Engineer: The target is single-stranded DNA-binding protein, with this sequence: MINKVILVGNLGKDPEVRTMSNAKQVATFSLATTENWNDKNTGERVSKTEWHQVVVFNEPLIKVISNYVNKGTRLYIEGSLQTRKWTDNNGIERYTTEVVLNPFNSVLKILSPQGSSETHYSGAPSNNTRADLGTPTNHVNDTLDDDDIPF

The starting design is an 84-residue minibinder: SLAALKRELQRLMGEGMRIYDEAFEIAHLFTPRDLAAFAKASIDFYSSAYDLYERPSLGTVREFMEAHERLRATFEAIVRRLRQ

This is the structural model for those sequences.
Amino acid sequence: MINKVILVGNLGKDPEVRTMSNAKQVATFSLATTENWNDKNTGERVSKTEWHQVVVFNEPLIKVISNYVNKGTRLYIEGSLQTRKWTDNNGIERYTTEVVLNPFNSVLKILSPQGSSETHYSGAPSNNTRADLGTPTNHVNDTLDDDDIPF
Amino acid sequence: SLAALKRELQRLMGEGMRIYDEAFEIAHLFTPRDLAAFAKASIDFYSSAYDLYERPSLGTVREFMEAHERLRATFEAIVRRLRQ
Repeated sequence: MINKVILVGNLGKDPEVRTMSNAKQVATFSLATTENWNDKNTGERVSKTEWHQVVVFNEPLIKVISNYVNKGTRLYIEGSLQTRKWTDNNGIERYTTEVVLNPFNSVLKILSPQGSSETHYSGAPSNNTRADLGTPTNHVNDTLDDDDIPF
Repeated sequence: SLAALKRELQRLMGEGMRIYDEAFEIAHLFTPRDLAAFAKASIDFYSSAYDLYERPSLGTVREFMEAHERLRATFEAIVRRLRQ
């Protein structure tokens, strides 16, 4: 019986690391992958992006994540597919499928372009402060308010 | 129309990820300055894409389209220098 997931992709946000009640750590992040093809009907280049939710319980890998993994980082990971059930604030049962990196047989490798500058990215430039228009009002239903994103 | 916007955003996302993949393949030819410029542009692209994914709005659409444009322009400038 085999449950193996292999992903190569990029983070869109810094990983989150939390300490659980049993003092063990967990790290979480989202990893983007894309597929591209030509539409057979129109000839147009089409892409589909998936955001994979990744959960890490492997403590050596959590240390690597805490020290070296940020938004935009490209990773190679091996884990297993798990679906968990949870109850939202309205009492509705929800299911979330995650890629889980357990202490056994999980892999994480940082993929960097050769010759990357470690120091300069200063990747939190203060000049990219989001415009106030980036704060959505939750009552506008005729815009991009549905949970299905365009990609 | 909204459908046209969604198609354009999907196209820009695919294009940006292809640019990243192409750059990754030839990154060994980049100068340290070019690596830094590309890394910043790619961080902004993926961050804006995730913000759009999490919080769809006209503001996050604008930020994503701007980040995509900077990524494209940055990569094209690097390729132009490498061809010399």

Where does it sit?

Analyst: Its first two helices lie across the target's strands, around N10, T34, W51 and R74, and reach a loop at L111 to Q114. The target's tail, ending in P150 and F151, meets side chains from all three binder helices. Every structure and binding outcome here is computed, not measured.

Engineer: What happens in the trial of Y20Q/H28T/F64I?

Analyst: It gives a large predicted loss. In the starting binder, Y20 hydrogen-bonds to target N10 and rests against R74, H28 meets target Q114, and F64 touches target F151. The variant cannot be placed reliably, so the damage cannot be traced to one change.

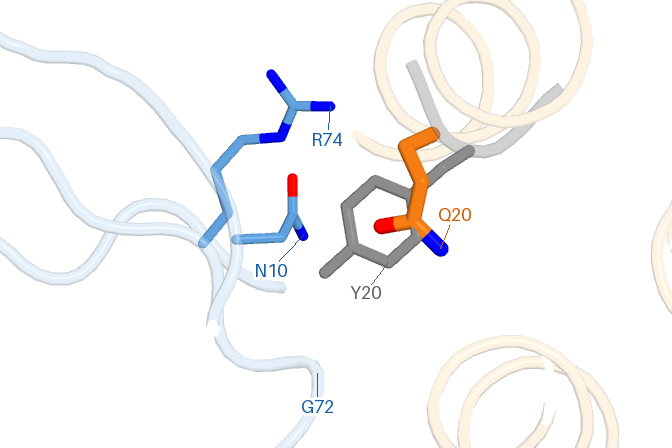
Y20Q is shown with the old side chain gray, the new one orange, and target N10, G72 and R74 blue. These views use one predicted model apiece and draw its polar contacts as dashes; the text goes by what most predictions agree on, which may be fewer bonds.

Engineer: And Y20E/A39I, again from the starting design?

Analyst: The modelled interface improves, making this the best design so far. On helix 1, E20 keeps the hydrogen bond to target N10 and adds a salt bridge with R74. On helix 2, I39 only grazes target P113. The pose shifts, and binder Q10 gains a hydrogen bond to the backbone of target T49. Charge pairing may help, but neither change is isolated. Both carry forward.

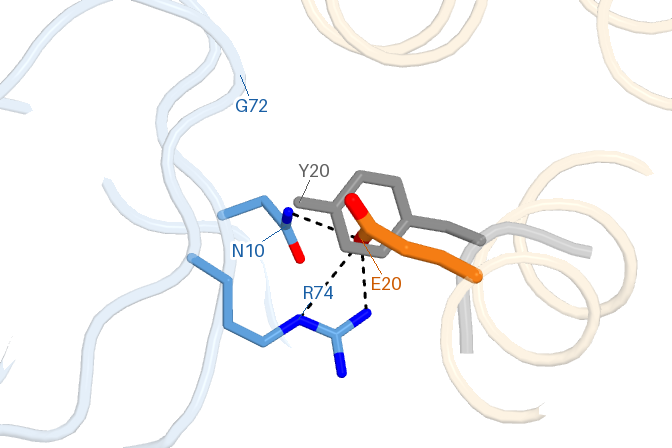
Y20E appears beside target N10, G72 and R74.

Engineer: What does Q10R/L52V do to that design?

Analyst: It is predicted to weaken binding greatly. Binder Q10 hydrogen-bonds to the target backbone at T49 and P150, whereas R10 keeps only the P150 bond. V52 still reaches target F151, as leucine does. Arginine may fit poorly between strand and tail, though the smaller valine could also contribute.

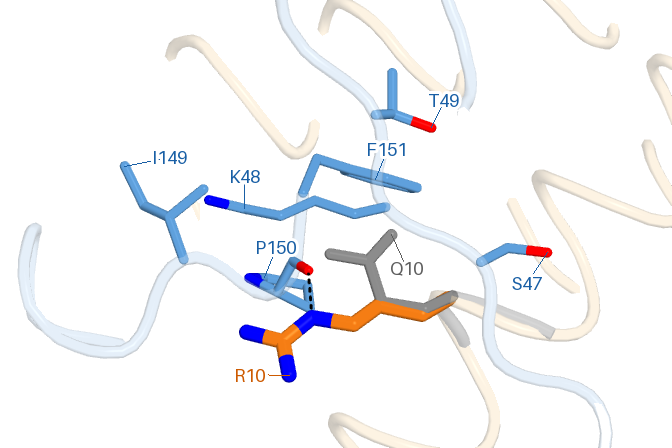
Q10R is drawn with target S47 to T49 and I149 to F151.

Engineer: How about M17H/E20Y/P56N?

Analyst: That combination is expected to reduce affinity. Y20 gives up the salt bridge with target R74, and H17 keeps target T34 but loses T33. In the binder's loop, N56 trades contact with target P150 for a hydrogen bond to the backbone of D145. The new bond apparently does not offset the combined cost.

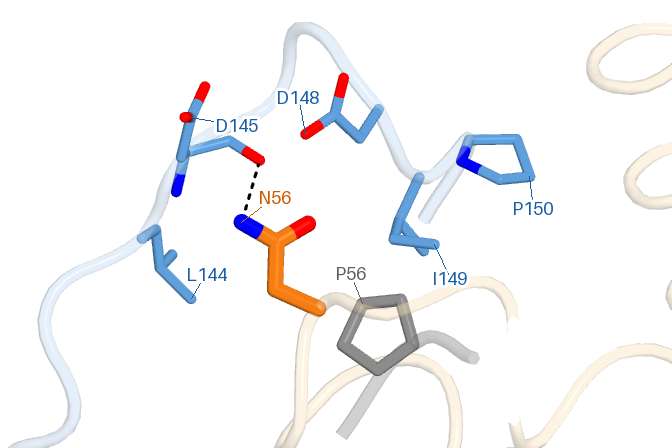
P56N is shown near target L144, D145, I149 and P150.

Engineer: What comes of Y46A/Y50H, on helix 2?

Analyst: The modelled interface deteriorates sharply. Binder Y46 hydrogen-bonds to target N10 and R74, while Y50 lies against target G12, K13, S30 and W51. The variant has no dependable placement. Removing one ring and making the other smaller and more polar plausibly costs too much packing.

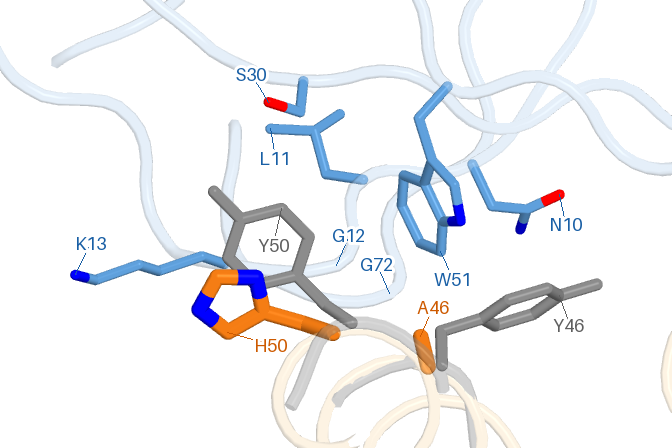
Y46A/Y50H is overlaid on the earlier pose, with target N10, G12, K13, S30, W51 and G72.

Engineer: And R18P/I43V/Y50A?

Analyst: This trial is predicted to destabilize the complex severely. Beforehand, binder R18 hydrogen-bonds to target N36, I43 touches target K71, and Y50 covers the patch by target W51. No trustworthy pose emerges afterward. Proline may disrupt helix 1, and alanine cannot cover what a tyrosine ring does, so there are competing explanations.

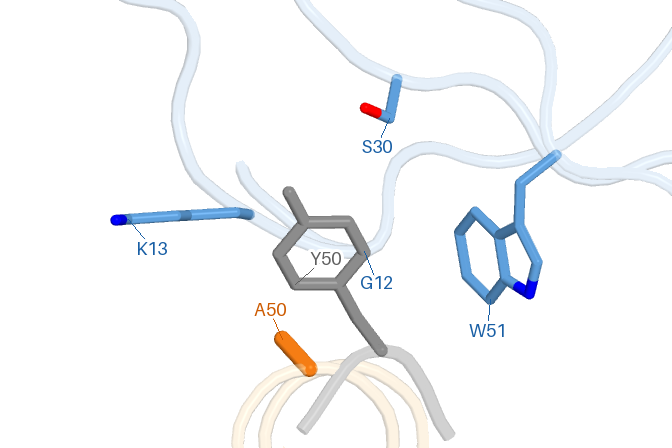
Y50A is superimposed on the earlier pose beside target G12, K13, S30 and W51.

Engineer: How does M17N/R18E/Y46S fare?

Analyst: The predicted loss is large. The changes replace the methionine lying on target T33 and T34, reverse the charge beside target R45, and remove the ring by target N10. Glutamate might seem a natural partner for R45, but the pose is too uncertain to tell whether they pair.

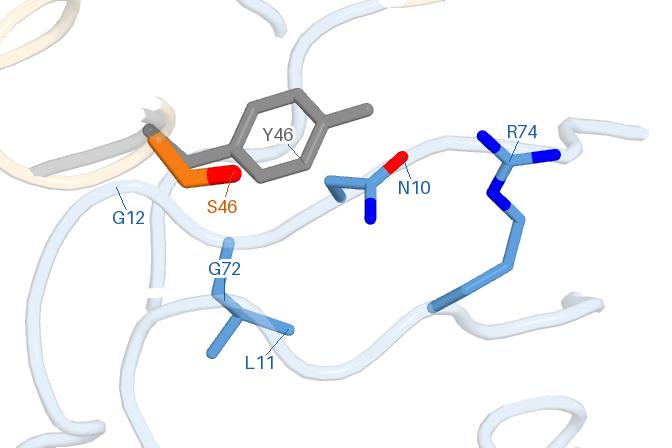
Y46S is laid onto the earlier pose near target N10, G72 and R74.

Engineer: What about E20Y/I43G/Y46L?

Analyst: Together they are predicted to strengthen binding. Y20 loses the salt bridge but still leans on target R74 and hydrogen-bonds to S112. G43 hardly reaches target K71, and L46 keeps the packing against target N10 and G72 without tyrosine's hydrogen bonds. Binder M17 and A27 gain contacts with target N10 and P113, respectively. Smaller helix 2 side chains may let the binder settle differently, though no single change can take the credit. All three join A39I in the best design so far.

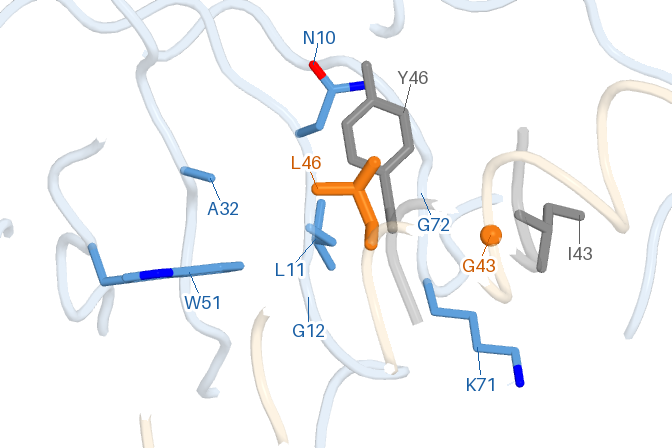
I43G/Y46L is shown with target N10, G12, W51, K71 and G72.

Engineer: From there, what does M17T/Y50F do?

Analyst: It is expected to reduce affinity substantially. F50 meets the same target residues as tyrosine, while T17 keeps target T34 but loses N10. Threonine is short and branched, and less suited to a helix than methionine, which makes it the likelier cause.

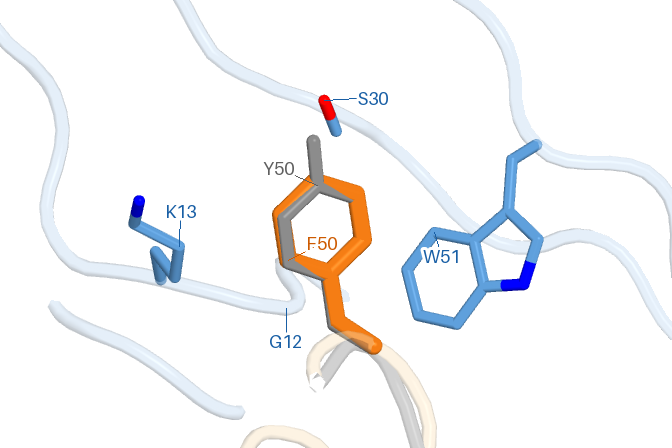
Y50F appears with target G12, K13, S30 and W51, the old binder overlaid on the new pose.

Engineer: And L46Y/Y50F?

Analyst: Predicted binding is about the same, so neither is kept. Y46 adds a hydrogen bond to target N10, binder R18 loses its bond to target N36, and F50 preserves the ring's packing. This suggests that the hydroxyl at position 50 is dispensable, and points further toward M17T in the previous trial.

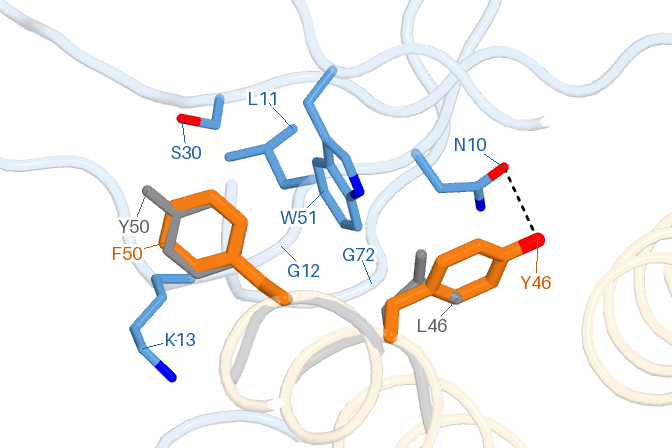
L46Y/Y50F is drawn in the new pose with target N10, G12, K13, S30, W51 and G72.

Engineer: What is the effect of M13W, on helix 1?

Analyst: The modelled interface deteriorates. Binder M13 fits against target T49 and F151. Tryptophan still touches F151 and hydrogen-bonds to T49, but neighbouring binder M17 loses target N10 and T34. The rigid, bulky ring probably disturbs the packing one helical turn away.

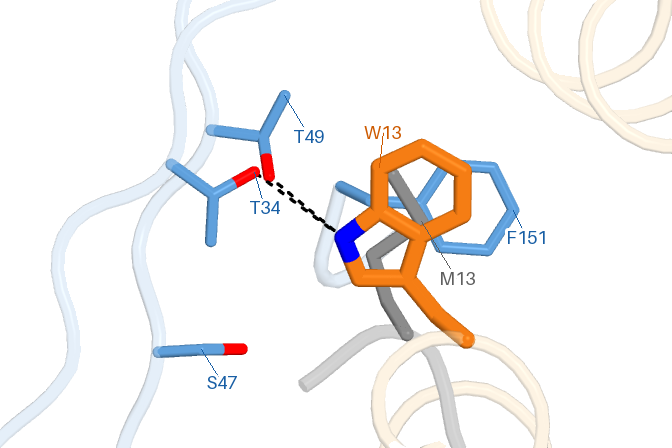
M13W is shown among target T34, S47, T49 and F151.

Engineer: How does L2A/R18V/Y20K compare?

Analyst: It brings a predicted loss. Binder position 2 has little contact either way. V18 loses the hydrogen bond to target N36, and K20 exchanges its contacts with target R74 and S112 for a bond to the backbone of G72. A positive charge near R74 may be unfavorable, although its effect is not separated from the others.

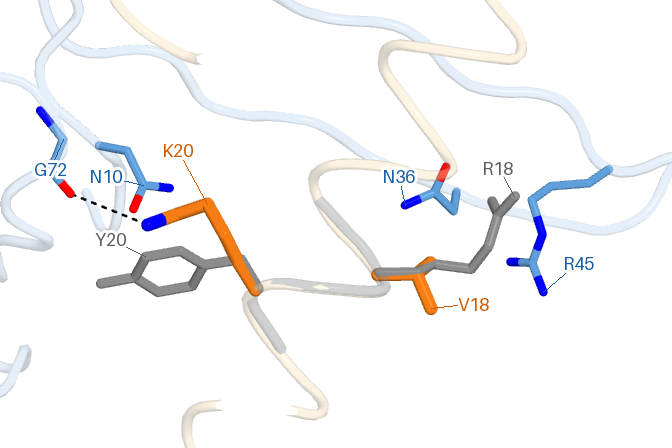
R18V/Y20K appears in the new pose beside target N10, N36, R45 and G72.

Engineer: What about L46Y alone?

Analyst: Expected affinity is essentially unchanged, and leucine stays. Either side chain rests against target N10 and G72, so the larger ring seems to offer no net advantage.

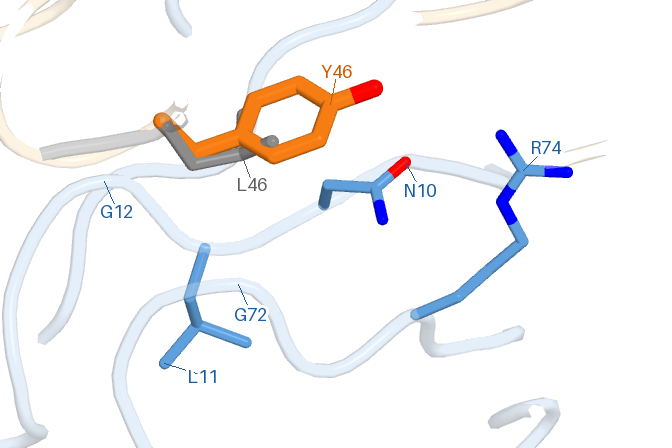
L46Y is shown in the new pose with target N10, G12, G72 and R74.

Engineer: And D21G?

Analyst: That change is predicted to destabilize the complex. Binder D21 forms a salt bridge with target R74, whereas glycine makes no lasting contact. The bond from binder R18 to target N36 also disappears. The missing charge pair is the likely cause, and glycine may loosen helix 1 as well.

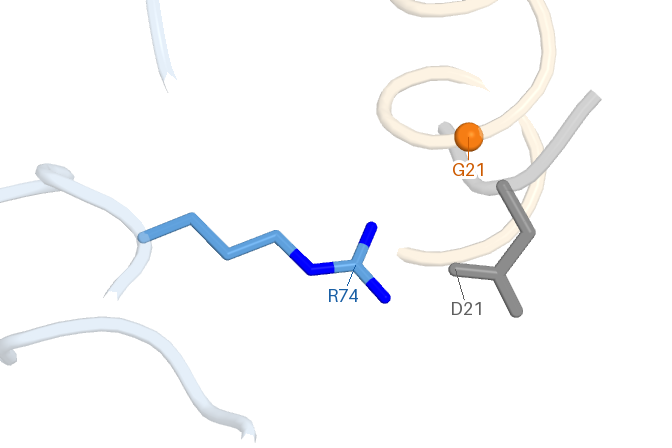
D21G is drawn opposite target R74.

Engineer: What happens with M13L?

Analyst: It is predicted to weaken binding. Leucine keeps target T49 but no longer reaches F151, and binder L9, A49 and L52 also lose contacts with the target's tail. Taken with M13W, this suggests that methionine's slim, flexible length suits the space between strand and tail.

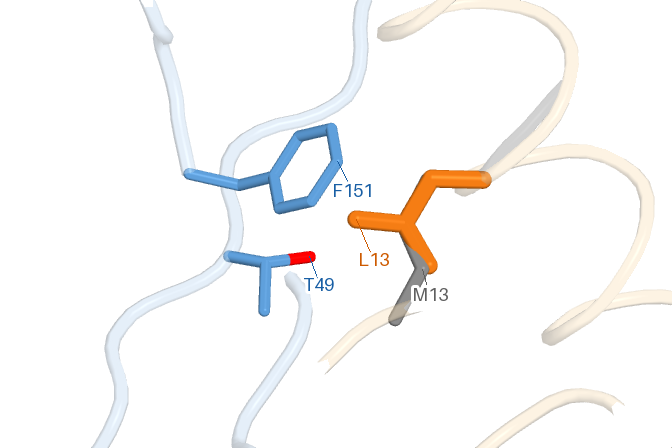
M13L appears in the new pose with target T49 and F151.

Engineer: How does S42R turn out?

Analyst: The modelled interface deteriorates markedly. On helix 2, S42 has no consistent target contact, and arginine only brushes target G72, T73 and P113. Binder Y20 loses its hydrogen bond to target S112. Added bulk or charge may be unwelcome here, but the contacts do not explain so large an effect.

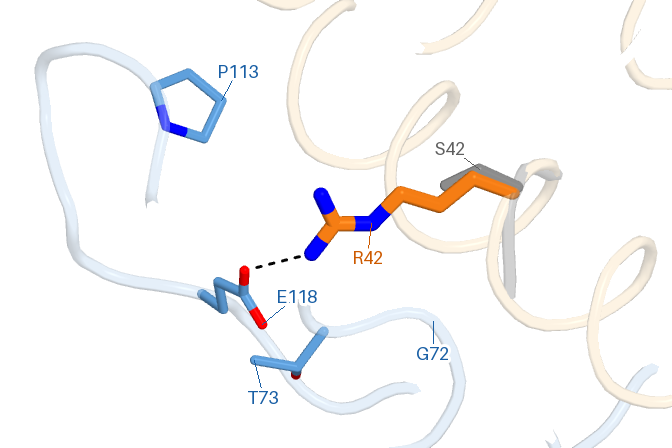
S42R is shown in the new pose near target G72, T73, P113 and E118.

Engineer: What about M17H/A27E?

Analyst: A steep loss is predicted. Binder M17 lies against target N10 and T34, and A27 against target P113. Both become more polar, which may spoil that packing, but the variant yields no reliable pose in which to check.

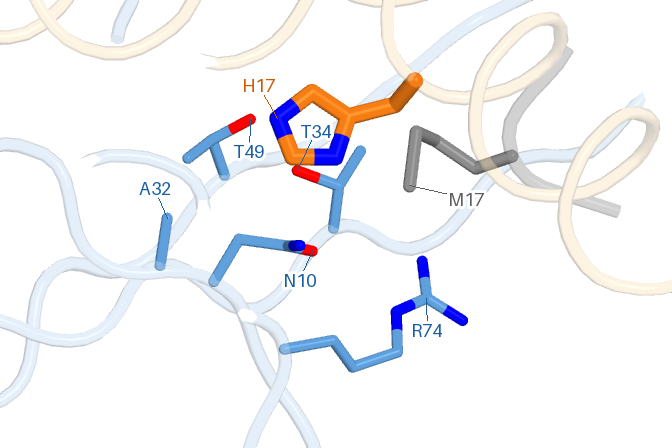
M17H is drawn with target N10, A32, T34, T49 and R74.

Engineer: And F24Q?

Analyst: It is expected to enhance affinity, and becomes part of the best design so far. On helix 1, F24 rests on target L111, S112 and P113. Glutamine instead hydrogen-bonds to target R74 and the backbone of L111. Its amide can both donate and accept hydrogen bonds, which seems to suit this polar edge better than a hydrophobic ring.

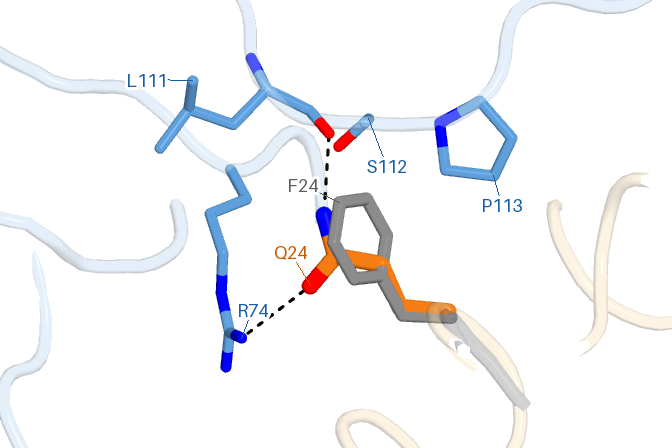
F24Q appears beside target R74, L111, S112 and P113.

Engineer: What does L9Y/L46A do to that design?

Analyst: Predicted binding holds about level, and the pair is not kept. Binder position 9 swaps packing on target P150 for a hydrogen bond to W51, while A46 only skims the surface around target G12 and G72. The pose shifts, with binder Q10 gaining a bond to the backbone of target T49 and binder M13 losing target F151. Gains and losses may simply cancel.

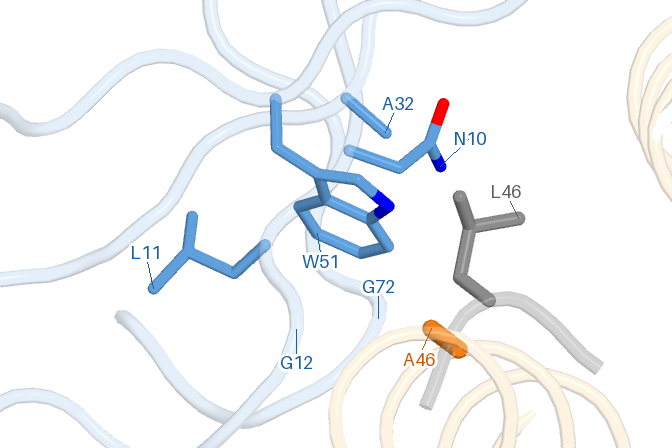
L46A is shown with target N10, G12, W51 and G72.

Engineer: Which design ranks best overall?

Analyst: The one carrying F24Q/A39I/I43G/Y46L, a large predicted gain over the start, with a confidently modelled interface. Its sequence is: SLAALKRELQRLMGEGMRIYDEAQEIAHLFTPRDLAAFIKASGDFLSSAYDLYERPSLGTVREFMEAHERLRATFEAIVRRLRQ

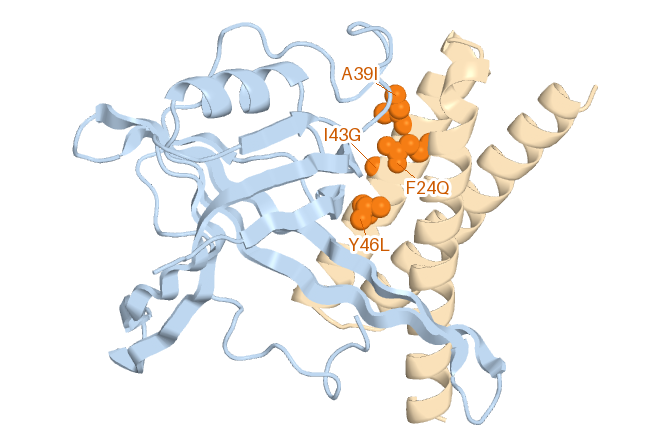
The whole complex shows the target in pale blue, the binder in pale orange, and side chains differing from the start as orange spheres.

Engineer: So what does this target want from a binder?

Analyst: The predictions favor polar partners around target R74: an acid at binder position 21 and glutamine at 24. Position 20 takes tyrosine in the best design, though glutamate also features in a predicted gain. Along the strands, they favor flexible methionines at binder positions 13 and 17, and an aromatic ring at 50 beside target W51, where phenylalanine appears to serve as well as tyrosine.

In the best model, the target's tail rests against hydrophobic binder residues, including L9, M13, L52, Y53 and F64, while binder Q10 and R18 hydrogen-bond to target S47 and N36. Most of these are not tested singly. Binder position 46 is more tolerant, accepting leucine or tyrosine, and even alanine alongside L9Y.

The predictions argue against arginine at binder position 42, glycine at 21, and tryptophan or leucine at 13. Less certainly, because the changes come in groups, they disfavor polar replacements for M17, a small or polar residue at 50, and added positive charge at 10 or 20.